Designing a minibinder against pyridoxal phosphate homeostasis protein

The target, pyridoxal phosphate homeostasis protein from Pseudomonadota: MPENDAAVGRQQRGEFDKAGPRPFVAEQPEFRQGVARAHRASYRRVASARNARDESGTMSEAAERLAEVQGHIADAAQRAQRRAGDICLIAVSKTHDAPAIRPLIAAGQRHFGENRVQEAAAKWPELRAETPGIMLHLIGQLQSNKAEEAVALFDAIHSVDRPSLVQALAKACAKAGRQPQLFVQVNIGDEEQKGGCAVAGLPALLTEAKEAGLTIDGLMAIPPADIEPAPFFALLDELAERHGLPLRSMGMSGDYETAVMLGATHVRVGTALFGPRG

The starting binder, 63 residues long: MFDLDLDDLEFDGFSDEMIEELKESFKILFEFFKKNPDFFDKDDFLKIFKKSKKSYKQLILNK

The predicted pose of the binder on its target:
Amino acid sequence: MPENDAAVGRQQRGEFDKAGPRPFVAEQPEFRQGVARAHRASYRRVASARNARDESGTMSEAAERLAEVQGHIADAAQRAQRRAGDICLIAVSKTHDAPAIRPLIAAGQRHFGENRVQEAAAKWPELRAETPGIMLHLIGQLQSNKAEEAVALFDAIHSVDRPSLVQALAKACAKAGRQPQLFVQVNIGDEEQKGGCAVAGLPALLTEAKEAGLTIDGLMAIPPADIEPAPFFALLDELAERHGLPLRSMGMSGDYETAVMLGATHVRVGTALFGPRG
Amino acid sequence: MFDLDLDDLEFDGFSDEMIEELKESFKILFEFFKKNPDFFDKDDFLKIFKKSKKSYKQLILNK
């Protein structure tokens, strides 16, 4: 029975286009290398395309890692009777500098995730000026006093989890005249020292966001460490369905295939794309 | 109110280790659902269980 028919399987491109500048889920990356290559040539005219090929060892490794992860996503999607293009791969670039990121951009990756607004502000304006179509995702906790900077810099925020942040984001979006994609983060494992909205508080938080003029596009979760994540992914998928939300941000380097099987629309992959950190 | 015994859940085709890991995760969810009876009942729990098990069969046991 195909599971990608109703809620997740069909990317409703028209709806995302009408709802504003929503990133279309990961449909373009590797097929647009020709376009991305032209932009890379622009930023490195002096280095020329021949020199970029001479440095391709690093770019070749990044391209190989990207292709491997994309292949695993496609395989999981096929088994779940979903289209690979309906899953957005977010390259988690926290702690990596621009030289480490550029090989993935050169390989066609456009969606990147950051944990901290200040780190992203330091490195992404230059990278975005070099390559059109970069989509930035804030996947870490957001302090309310950084809401204006986050709205200005990011295309998506995955960590909305409390009334004070809802109100700060509503003010920031009204002031900026734009709204990023928003995911409510759910404390899916009920862990006392973790971020995320309690499940019991989710309906009230969603109502408050709507009344404040925000559109919530999906839910995000990070299951408890070191246990089987599938039941938690299944729960997040059910919560999103229950509240009529189309997007599910779940799954990381160790479990994104399982997350795709269970309805993920956004997966957040770091080490599998950048390699282990020293 | 849950009258469900986790030991009665069917895990056909899974290794003993995998069954134990899944039961650990479901124990956490079971307690979670019990703490939130206004939002979840037994049928909700069984739905999560069936979805999780089906996904595992499709990913791990049956290509």
């Amino acid at each position: 029975m195909p599971e990608n028919d109703a809620a997740v399987g069909r990317q409703q491109r028209g709806e995302f286009d009408k709802a504003g500048p929503r990133p279309f889920v990961a449909e373009q990356p590797e097929f647009r290398q020709g376009v991305a290559r032209a932009h890379r040539a622009s930023y490195r005219r002096v280095a020329s395309a021949r020199n970029a090929r001479d440095e391709s060892g690093t770019m070749s490794e990044a391209a190989e890692r990207l292709a491997e992860v994309q292949g695993h996503i496609a395989d999981a999607a096929q088994r779940a009777q979903r289209r690979a293009g309906d899953i957005c791969l977010i390259a988690v670039s926290k702690t990596h500098d621009a030289p480490a990121i550029r090989p993935l951009i050169a390989a066609g990756q456009r969606h990147f995730g950051e944990n901290r607004v200040q780190e992203a502000a330091a490195k992404w304006p230059e990278l975005r000026a070099e390559t059109p179509g970069i989509m930035l995702h804030l996947i870490g906790q957001l302090q309310s006093n950084k809401a204006e900077e986050a709205v200005a810099l990011f295309d998506a925020i995955h960590s909305v989890d409390r009334p004070s942040l809802v109100q700060a984001l509503a003010k920031a979006c009204a002031k900026a005249g734009r709204q990023p994609q928003l995911f409510v983060q759910v404390n899916i494992g009920d862990e006392e020292q973790k971020g995320g909205c309690a499940v019991a508080g989710l309906p009230a938080l969603l109502t408050e966001a709507k009344e404040a003029g925000l559109t919530i596009d999906g839910l995000m979760a990070i299951p408890p460490a070191d246990i089987e994540p599938a039941p938690f992914f299944a729960l997040l998928d059910e919560l999103a369905e229950r509240h009529g939300l189309p997007l599910r941000s779940m799954g990381m380097s160790g479990d994104y295939e399982t997350a795709v099987m269970l309805g993920a629309t956004h997966v957040r992959v770091g080490t599998a794309l950048f390699g282990p950190r020293g | 109110m849950f009258d469900l015994d986790l030991d009665d859940l069917e895990f056909d085709g899974f290794s003993d280790e995998m069954i134990e890991e899944l039961k650990e995760s479901f124990k956490i969810l079971f307690e979670f659902f019990k703490k939130n009876p206004d939002f979840f009942d037994k049928d909700d729990f069984l739905k999560i269980f069936k979805k999780s098990k089906k996904s595992y069969k499709q990913l791990i046991l049956n290509k």

Two binder helices and their connecting loop lie against a target helix bearing Pro231, Phe232, Ala234 and Leu235. Around this nonpolar patch are the target's charged Asp190, Glu228, Asp237, Glu238 and Arg242, with Val199 on one side and Met261 and Leu262 on the other. Below, residues numbered up to 63 are the binder's, and higher numbers are the target's. All structures and outcomes here are computed predictions, not laboratory measurements.

1. Binder Lys35 and Lys47 form salt bridges with target Asp190 and Glu238, while Gln58 rests on Met261. What does K35R/K47V/Q58E do? Result: It ranks about the same, and the starting design stays. Arg35 preserves its bridge, Val47 touches Glu238 without one, and Glu58 still meets Met261. The bridge from position 47 may be dispensable, or its loss offset.

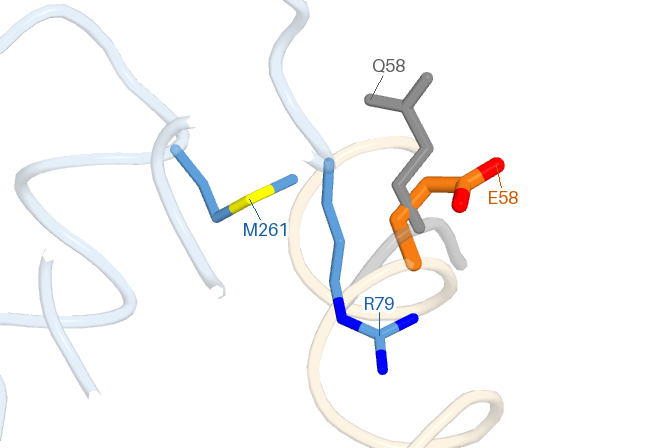
Q58E near target Arg79 and Met261, with the old side chain gray, the new one orange and target residues blue. In every panel, a dashed line is a polar contact in that particular model; only those that persist from model to model count as bonds in the text.

2. Glu21 lies near the like-charged target Glu228, Asp44 pairs with Arg242, and Lys54 has no steady partner. How does E21M/D44G/K54R fare? Result: It ranks far worse and is dropped. No reliable binding arrangement emerges, so contacts cannot explain the loss. One possibility is that flexible glycine destabilizes the second helix.

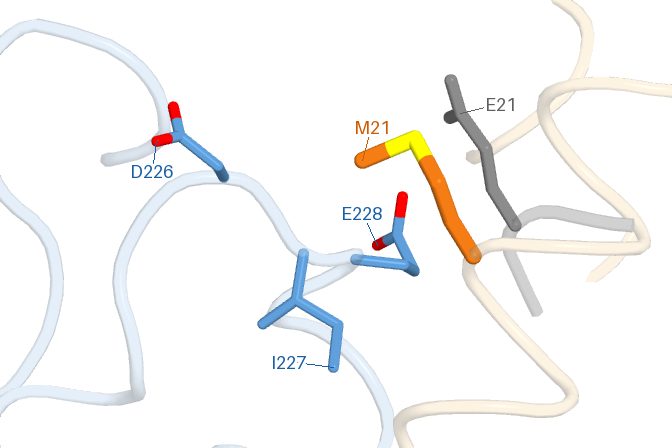
E21M beside target Asp226, Ile227 and Glu228.

3. What if D44L/Q58E replaces the aspartate paired with target Arg242 and the glutamine on Met261? Result: Binding is predicted to improve, making this the best design so far. Leu44 lies against Glu238, Glu58 stays on Met261, and Phe32 gains Ile188. Leucine favors helices and removes a negative charge near Glu238, which may outweigh the lost bridge, though neither substitution is tested alone.

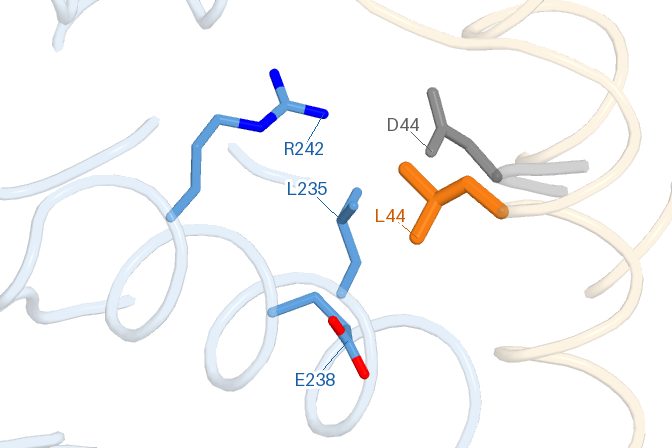
D44L with target Leu235, Glu238 and Arg242.

4. Phe32 contacts target Ile188, Asp190, Val199 and Leu235; Phe39, in the loop, touches Ala200 and Pro203. What follows from F32H/F39R? Result: The pair is computed to be unfavorable and is set aside. His32 hydrogen-bonds to the Ile188 backbone but leaves Leu235, and Arg39 loses Ala200. Polar side chains probably suit these largely nonpolar surroundings less well.

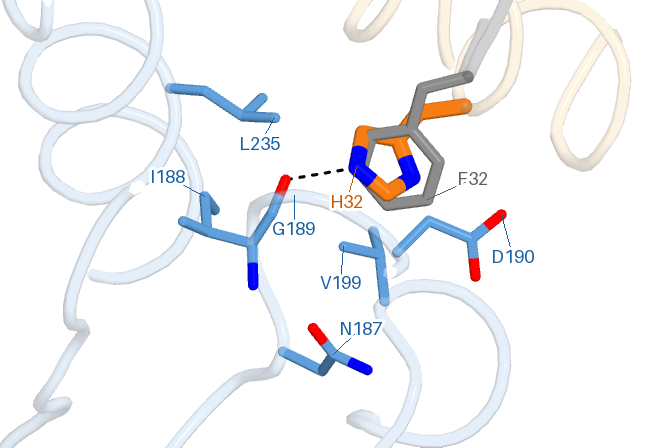
F32H among target Ile188, Asp190, Val199 and Leu235.

5. Lys35 pairs with target Asp190, and Lys51 with Asp237 and Glu238. What is the effect of K35H/K51Q? Result: This design is predicted to weaken binding and is not kept. His35 finds no lasting partner, and Gln51 only grazes Ala234 and Leu262. The acidic border of the site likely favors long, positive side chains.

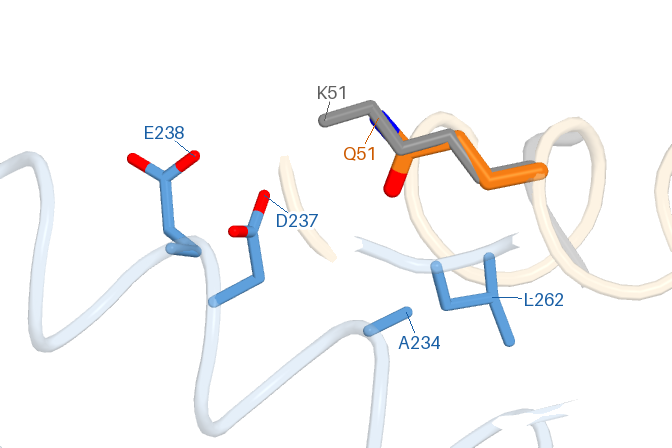
K51Q near target Ala234, Asp237, Glu238 and Leu262.

6. Ser25 hydrogen-bonds to the backbone of target Glu228, Phe32 reaches from Ile188 to Leu235, and Ile48 covers Pro231, Ala234 and Leu235. Where does S25D/F32K/I48V rank? Result: Far worse, so it is discarded. Asp25 loses the hydrogen bond and puts its negative charge beside Glu228. Lys32 moves to Gly189, abandoning the nonpolar contacts, and the shorter Val48 misses Pro231. Any of these could contribute.

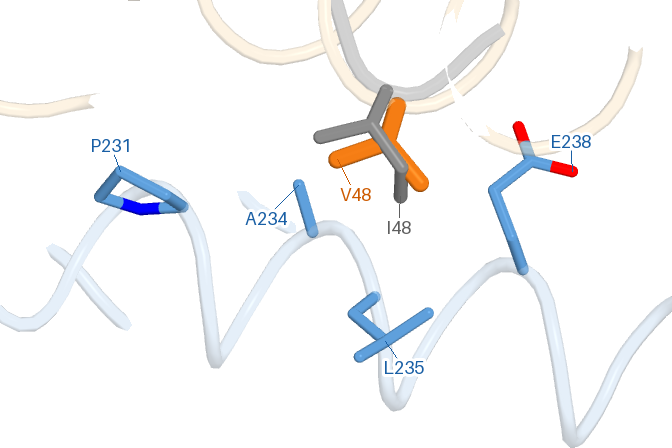
I48V with target Pro231, Ala234, Leu235 and Glu238, the old binder overlaid on the new pose.

7. Phe39 sits on target Ala200 and Pro203, and Glu58 on Met261. What happens with F39W/E58Q, which enlarges one and restores the other? Result: The design ranks worse and goes no further. Trp39 spreads over Val199, Pro203, Leu239, Arg242 and His243, and Gln58 keeps Met261. However, Phe40 loses Leu235 and Phe32 loses Ile188, so the larger ring may gain contacts at its neighbors' expense.

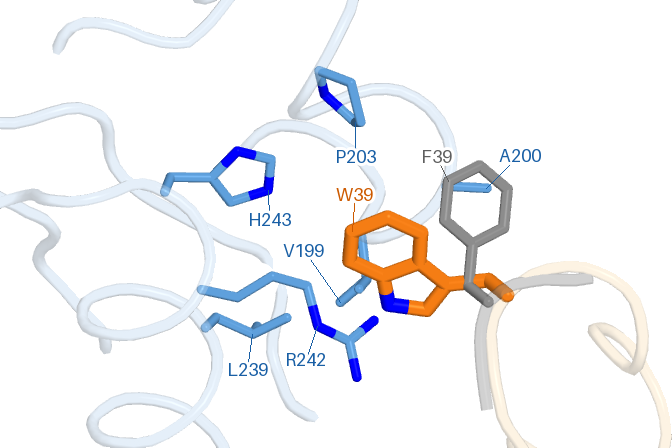
F39W amid target Val199, Pro203, Leu239, Arg242 and His243.

8. Along the second helix, Ser55 touches target Leu262, Leu59 meets Glu257, Thr258 and Met261, and Asn62 brushes Arg79. How does S55A/L59V/N62S compare? Result: It is computed to be favorable and becomes the best design so far. Ala55 keeps Leu262, Val59 gives up Met261, and Ser62 remains marginal, while Leu22 regains Pro231. Alanine may suit both the helix and its nonpolar partner better than serine, but the contacts offer no clear explanation.

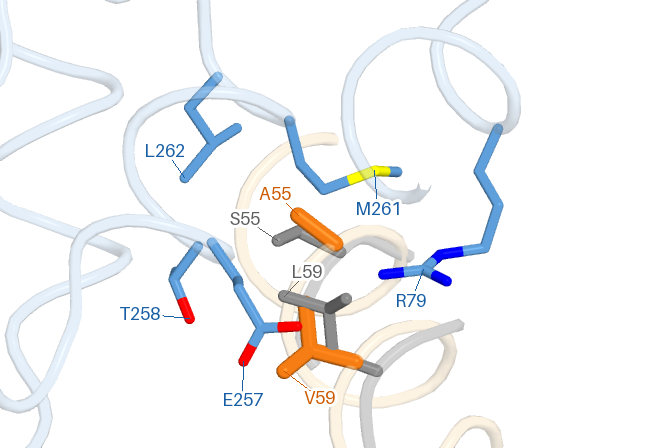
L59V and S55A with target Glu257, Thr258, Met261 and Leu262.

9. Glu21 is near target Glu228, Phe33 lies on Leu235, and Phe40 on Val199 and Leu235. What comes of E21F/F33Y/F40E? Result: The substitutions are predicted to impair binding severely and are dropped. Phe21 settles on Ile227 and Glu228, but neither Tyr33 nor Glu40 holds a steady contact. A charge in place of the ring over Val199 and Leu235 is a plausible cause.

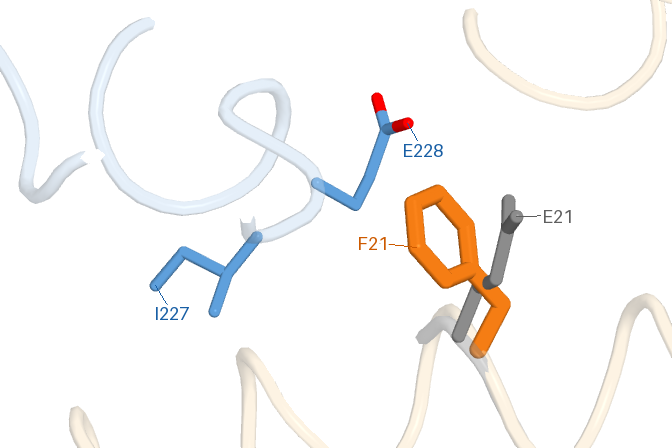
E21F beside target Ile227 and Glu228.

10. Ser25 bonds to the target's Glu228 backbone, Ile48 spans Pro231, Ala234 and Leu235, and Ser62 skims Arg79. What does S25W/I48M/S62A bring? Result: It ranks far worse and is left behind. Trp25 touches Pro231 but loses the hydrogen bond, Met48 loses Pro231, and Ala62 stays peripheral. Ile28 and Phe33 also leave Phe232 and Leu235, suggesting that tryptophan's bulk displaces the first helix.

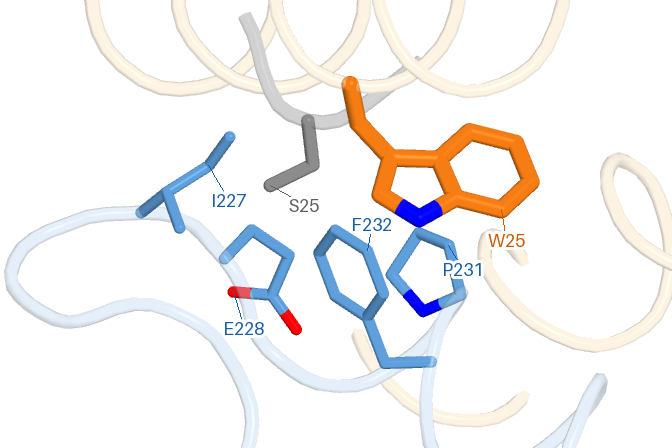
S25W with target Ile227, Glu228, Pro231 and Phe232.

11. Lys47 pairs with target Glu238, Ala55 touches Leu262, and Tyr56 leans on Glu228. Which way does K47E/A55M/Y56R move the prediction? Result: The combination is computed to be unfavorable and is not adopted. Met55 adds Met261 and Arg56 forms a salt bridge with Glu228, but Glu47 disengages and Lys51 also loses its bridge to Glu238. Reversing a charge beside this acidic residue may cost more than the additions return.

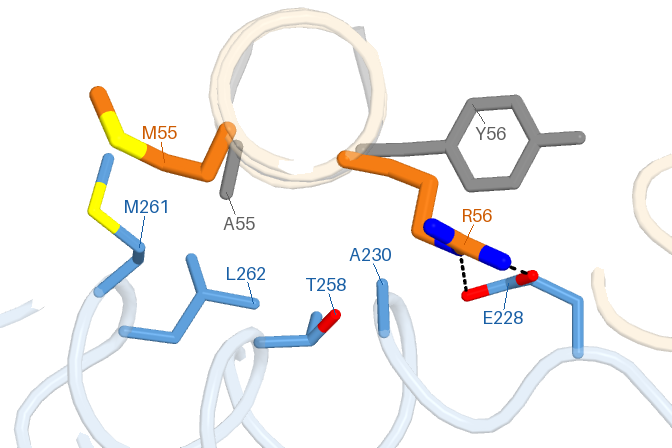
A55M and Y56R near target Glu228, Met261 and Leu262.

12. Phe32, Phe33 and Ile48 all touch target Leu235, with Phe32 also on Asp190 and Val199, and Ile48 on Pro231 and Ala234. How does F32K/F33I/I48W turn out? Result: It ranks far worse and is discarded. The binder cannot be placed with confidence, so there are no contacts to interpret. A charge at 32 and a bulky ring at 48 could both disrupt the nonpolar center.

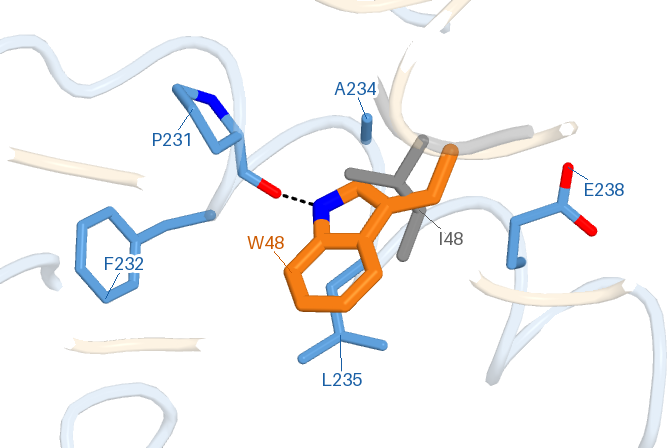
I48W with target Pro231, Ala234, Leu235 and Glu238.

13. Phe32 contacts target Asp190, Val199 and Leu235, Ser52 sits against Ala230 and Pro231, and Lys63 pairs with Glu257. What about F32L/S52A/K63R? Result: Predicted to strengthen binding, it takes over as the best design so far. Leu32 retains Asp190 and Val199, while Leu29 picks up Leu235 and Phe40 reaches Leu239. Ala52 keeps both partners, and Arg63 has no steady one. Smaller nonpolar side chains may let the surfaces settle together, although the credit cannot be divided.

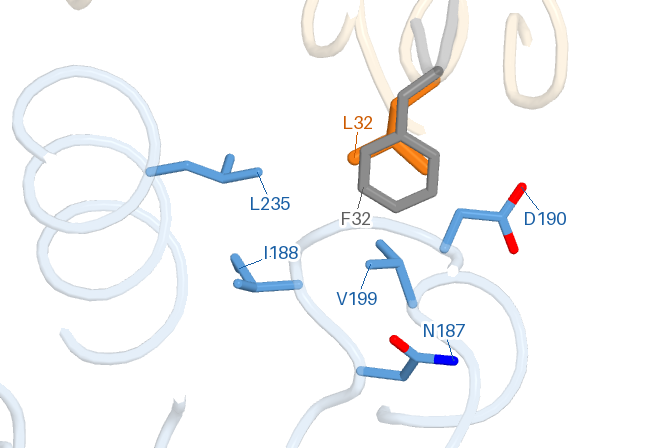
F32L among target Ile188, Asp190, Val199 and Leu235.

14. Phe26 touches target Pro231, Lys47 pairs with Glu238, and Ile48 covers Pro231, Ala234 and Leu235. What is predicted for F26Y/K47W/I48S? Result: The design ranks worse and is not retained. Tyr26 stays on Pro231, Trp47 hardly reaches Glu238, and Ser48 keeps only Ala234. Serine is probably too small and polar to cover the central patch.

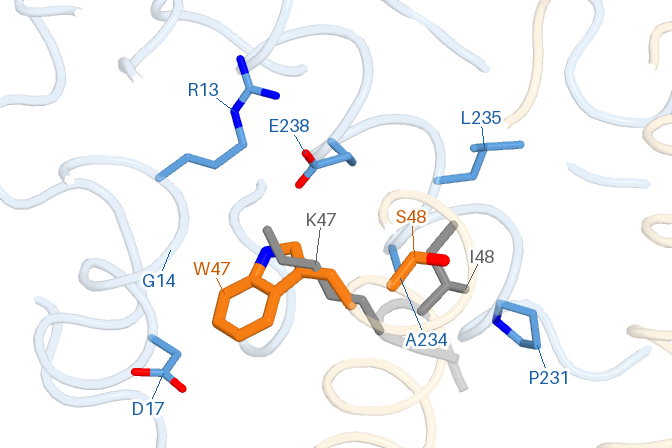
I48S and K47W near target Pro231, Ala234, Leu235 and Glu238.

15. Lys35 pairs with target Asp190, Ile48 rests on Pro231, Ala234 and Leu235, and Val59 on Glu257 and Thr258. How does K35N/I48M/V59M perform? Result: It is predicted to impair binding and is set aside. Met59 adds Met261, but Asn35 loses the salt bridge and Met48 again misses Pro231. Both losses echo earlier designs, suggesting that the charge at 35 and the shape at 48 matter.

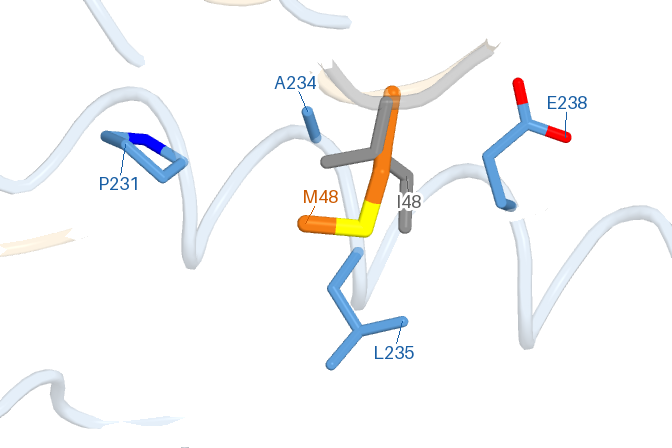
I48M with target Pro231, Ala234, Leu235 and Glu238, the old binder overlaid on the new pose.

16. Glu24 touches target Ile227, Phe33 touches Leu235, and Val59 meets Glu257 and Thr258. What does E24T/F33Y/V59I change? Result: The ranking is essentially level, and the best design so far stands. Tyr33 keeps Leu235, adds Val199 and hydrogen-bonds to the Ile188 backbone, but Leu32 loses Asp190 and Val199. Thr24 disengages, and Ile59 trades Thr258 for Met261. Gains and losses seem to cancel, and tyrosine at 33 looks unlikely to explain design 9 by itself.

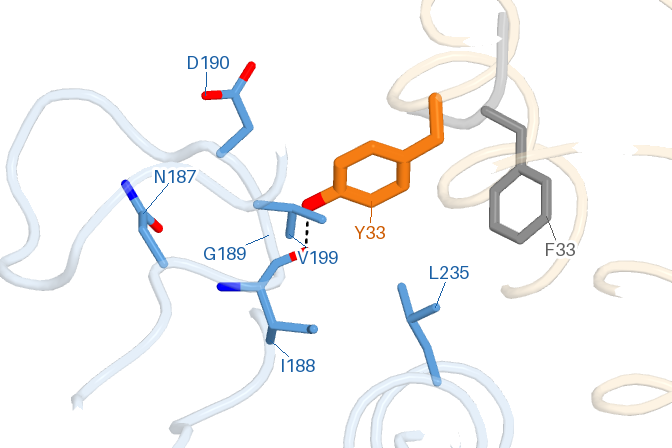
F33Y near target Ile188, Asp190, Val199 and Leu235.

The best overall is design 13, which carries F32L/D44L/S52A/S55A/Q58E/L59V/N62S/K63R, accumulated through designs 3, 8 and 13. It ranks far better than the start, and its interface is predicted with confidence.

Its sequence: MFDLDLDDLEFDGFSDEMIEELKESFKILFELFKKNPDFFDKDLFLKIFKKAKKAYKEVILSR

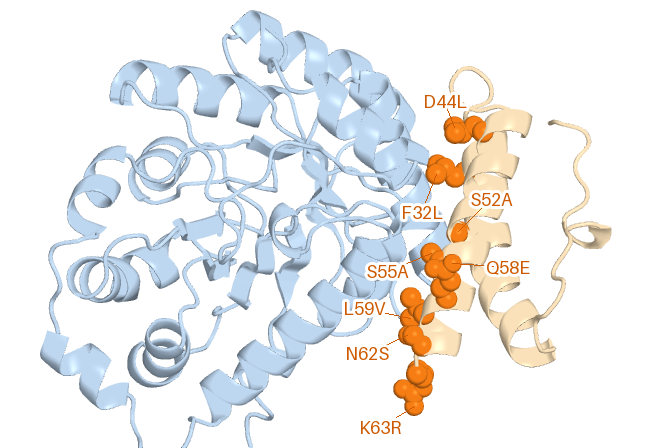
The final complex, with the target pale blue, the binder pale orange and side chains that differ from the start as orange spheres.

What does this target want from a binder? Because substitutions come in groups, the lessons for single positions are inferences. The predictions favor nonpolar cover for target Pro231, Phe232, Leu235 and Val199, supplied by binder positions 22, 26, 28, 29, 32, 33, 40 and 48. Isoleucine is preferred at 48: every design replacing it ranks worse, and wherever the replacement can be placed, it misses Pro231. Leucine suits 32 and 44, phenylalanine 39 and 40, and alanine 52 and 55.

Around that center, the predictions favor a small Ser25 bonded to the target's Glu228 backbone, and positive side chains at 35 and 51 facing Asp190 and Glu238. They disfavor negative charge at 25, 40 or 47, polar residues at 32, glycine at 44, and tryptophan at 25, 39 or 48. An added contact or salt bridge is no guarantee of better predicted binding, particularly when the neighboring residues lose theirs.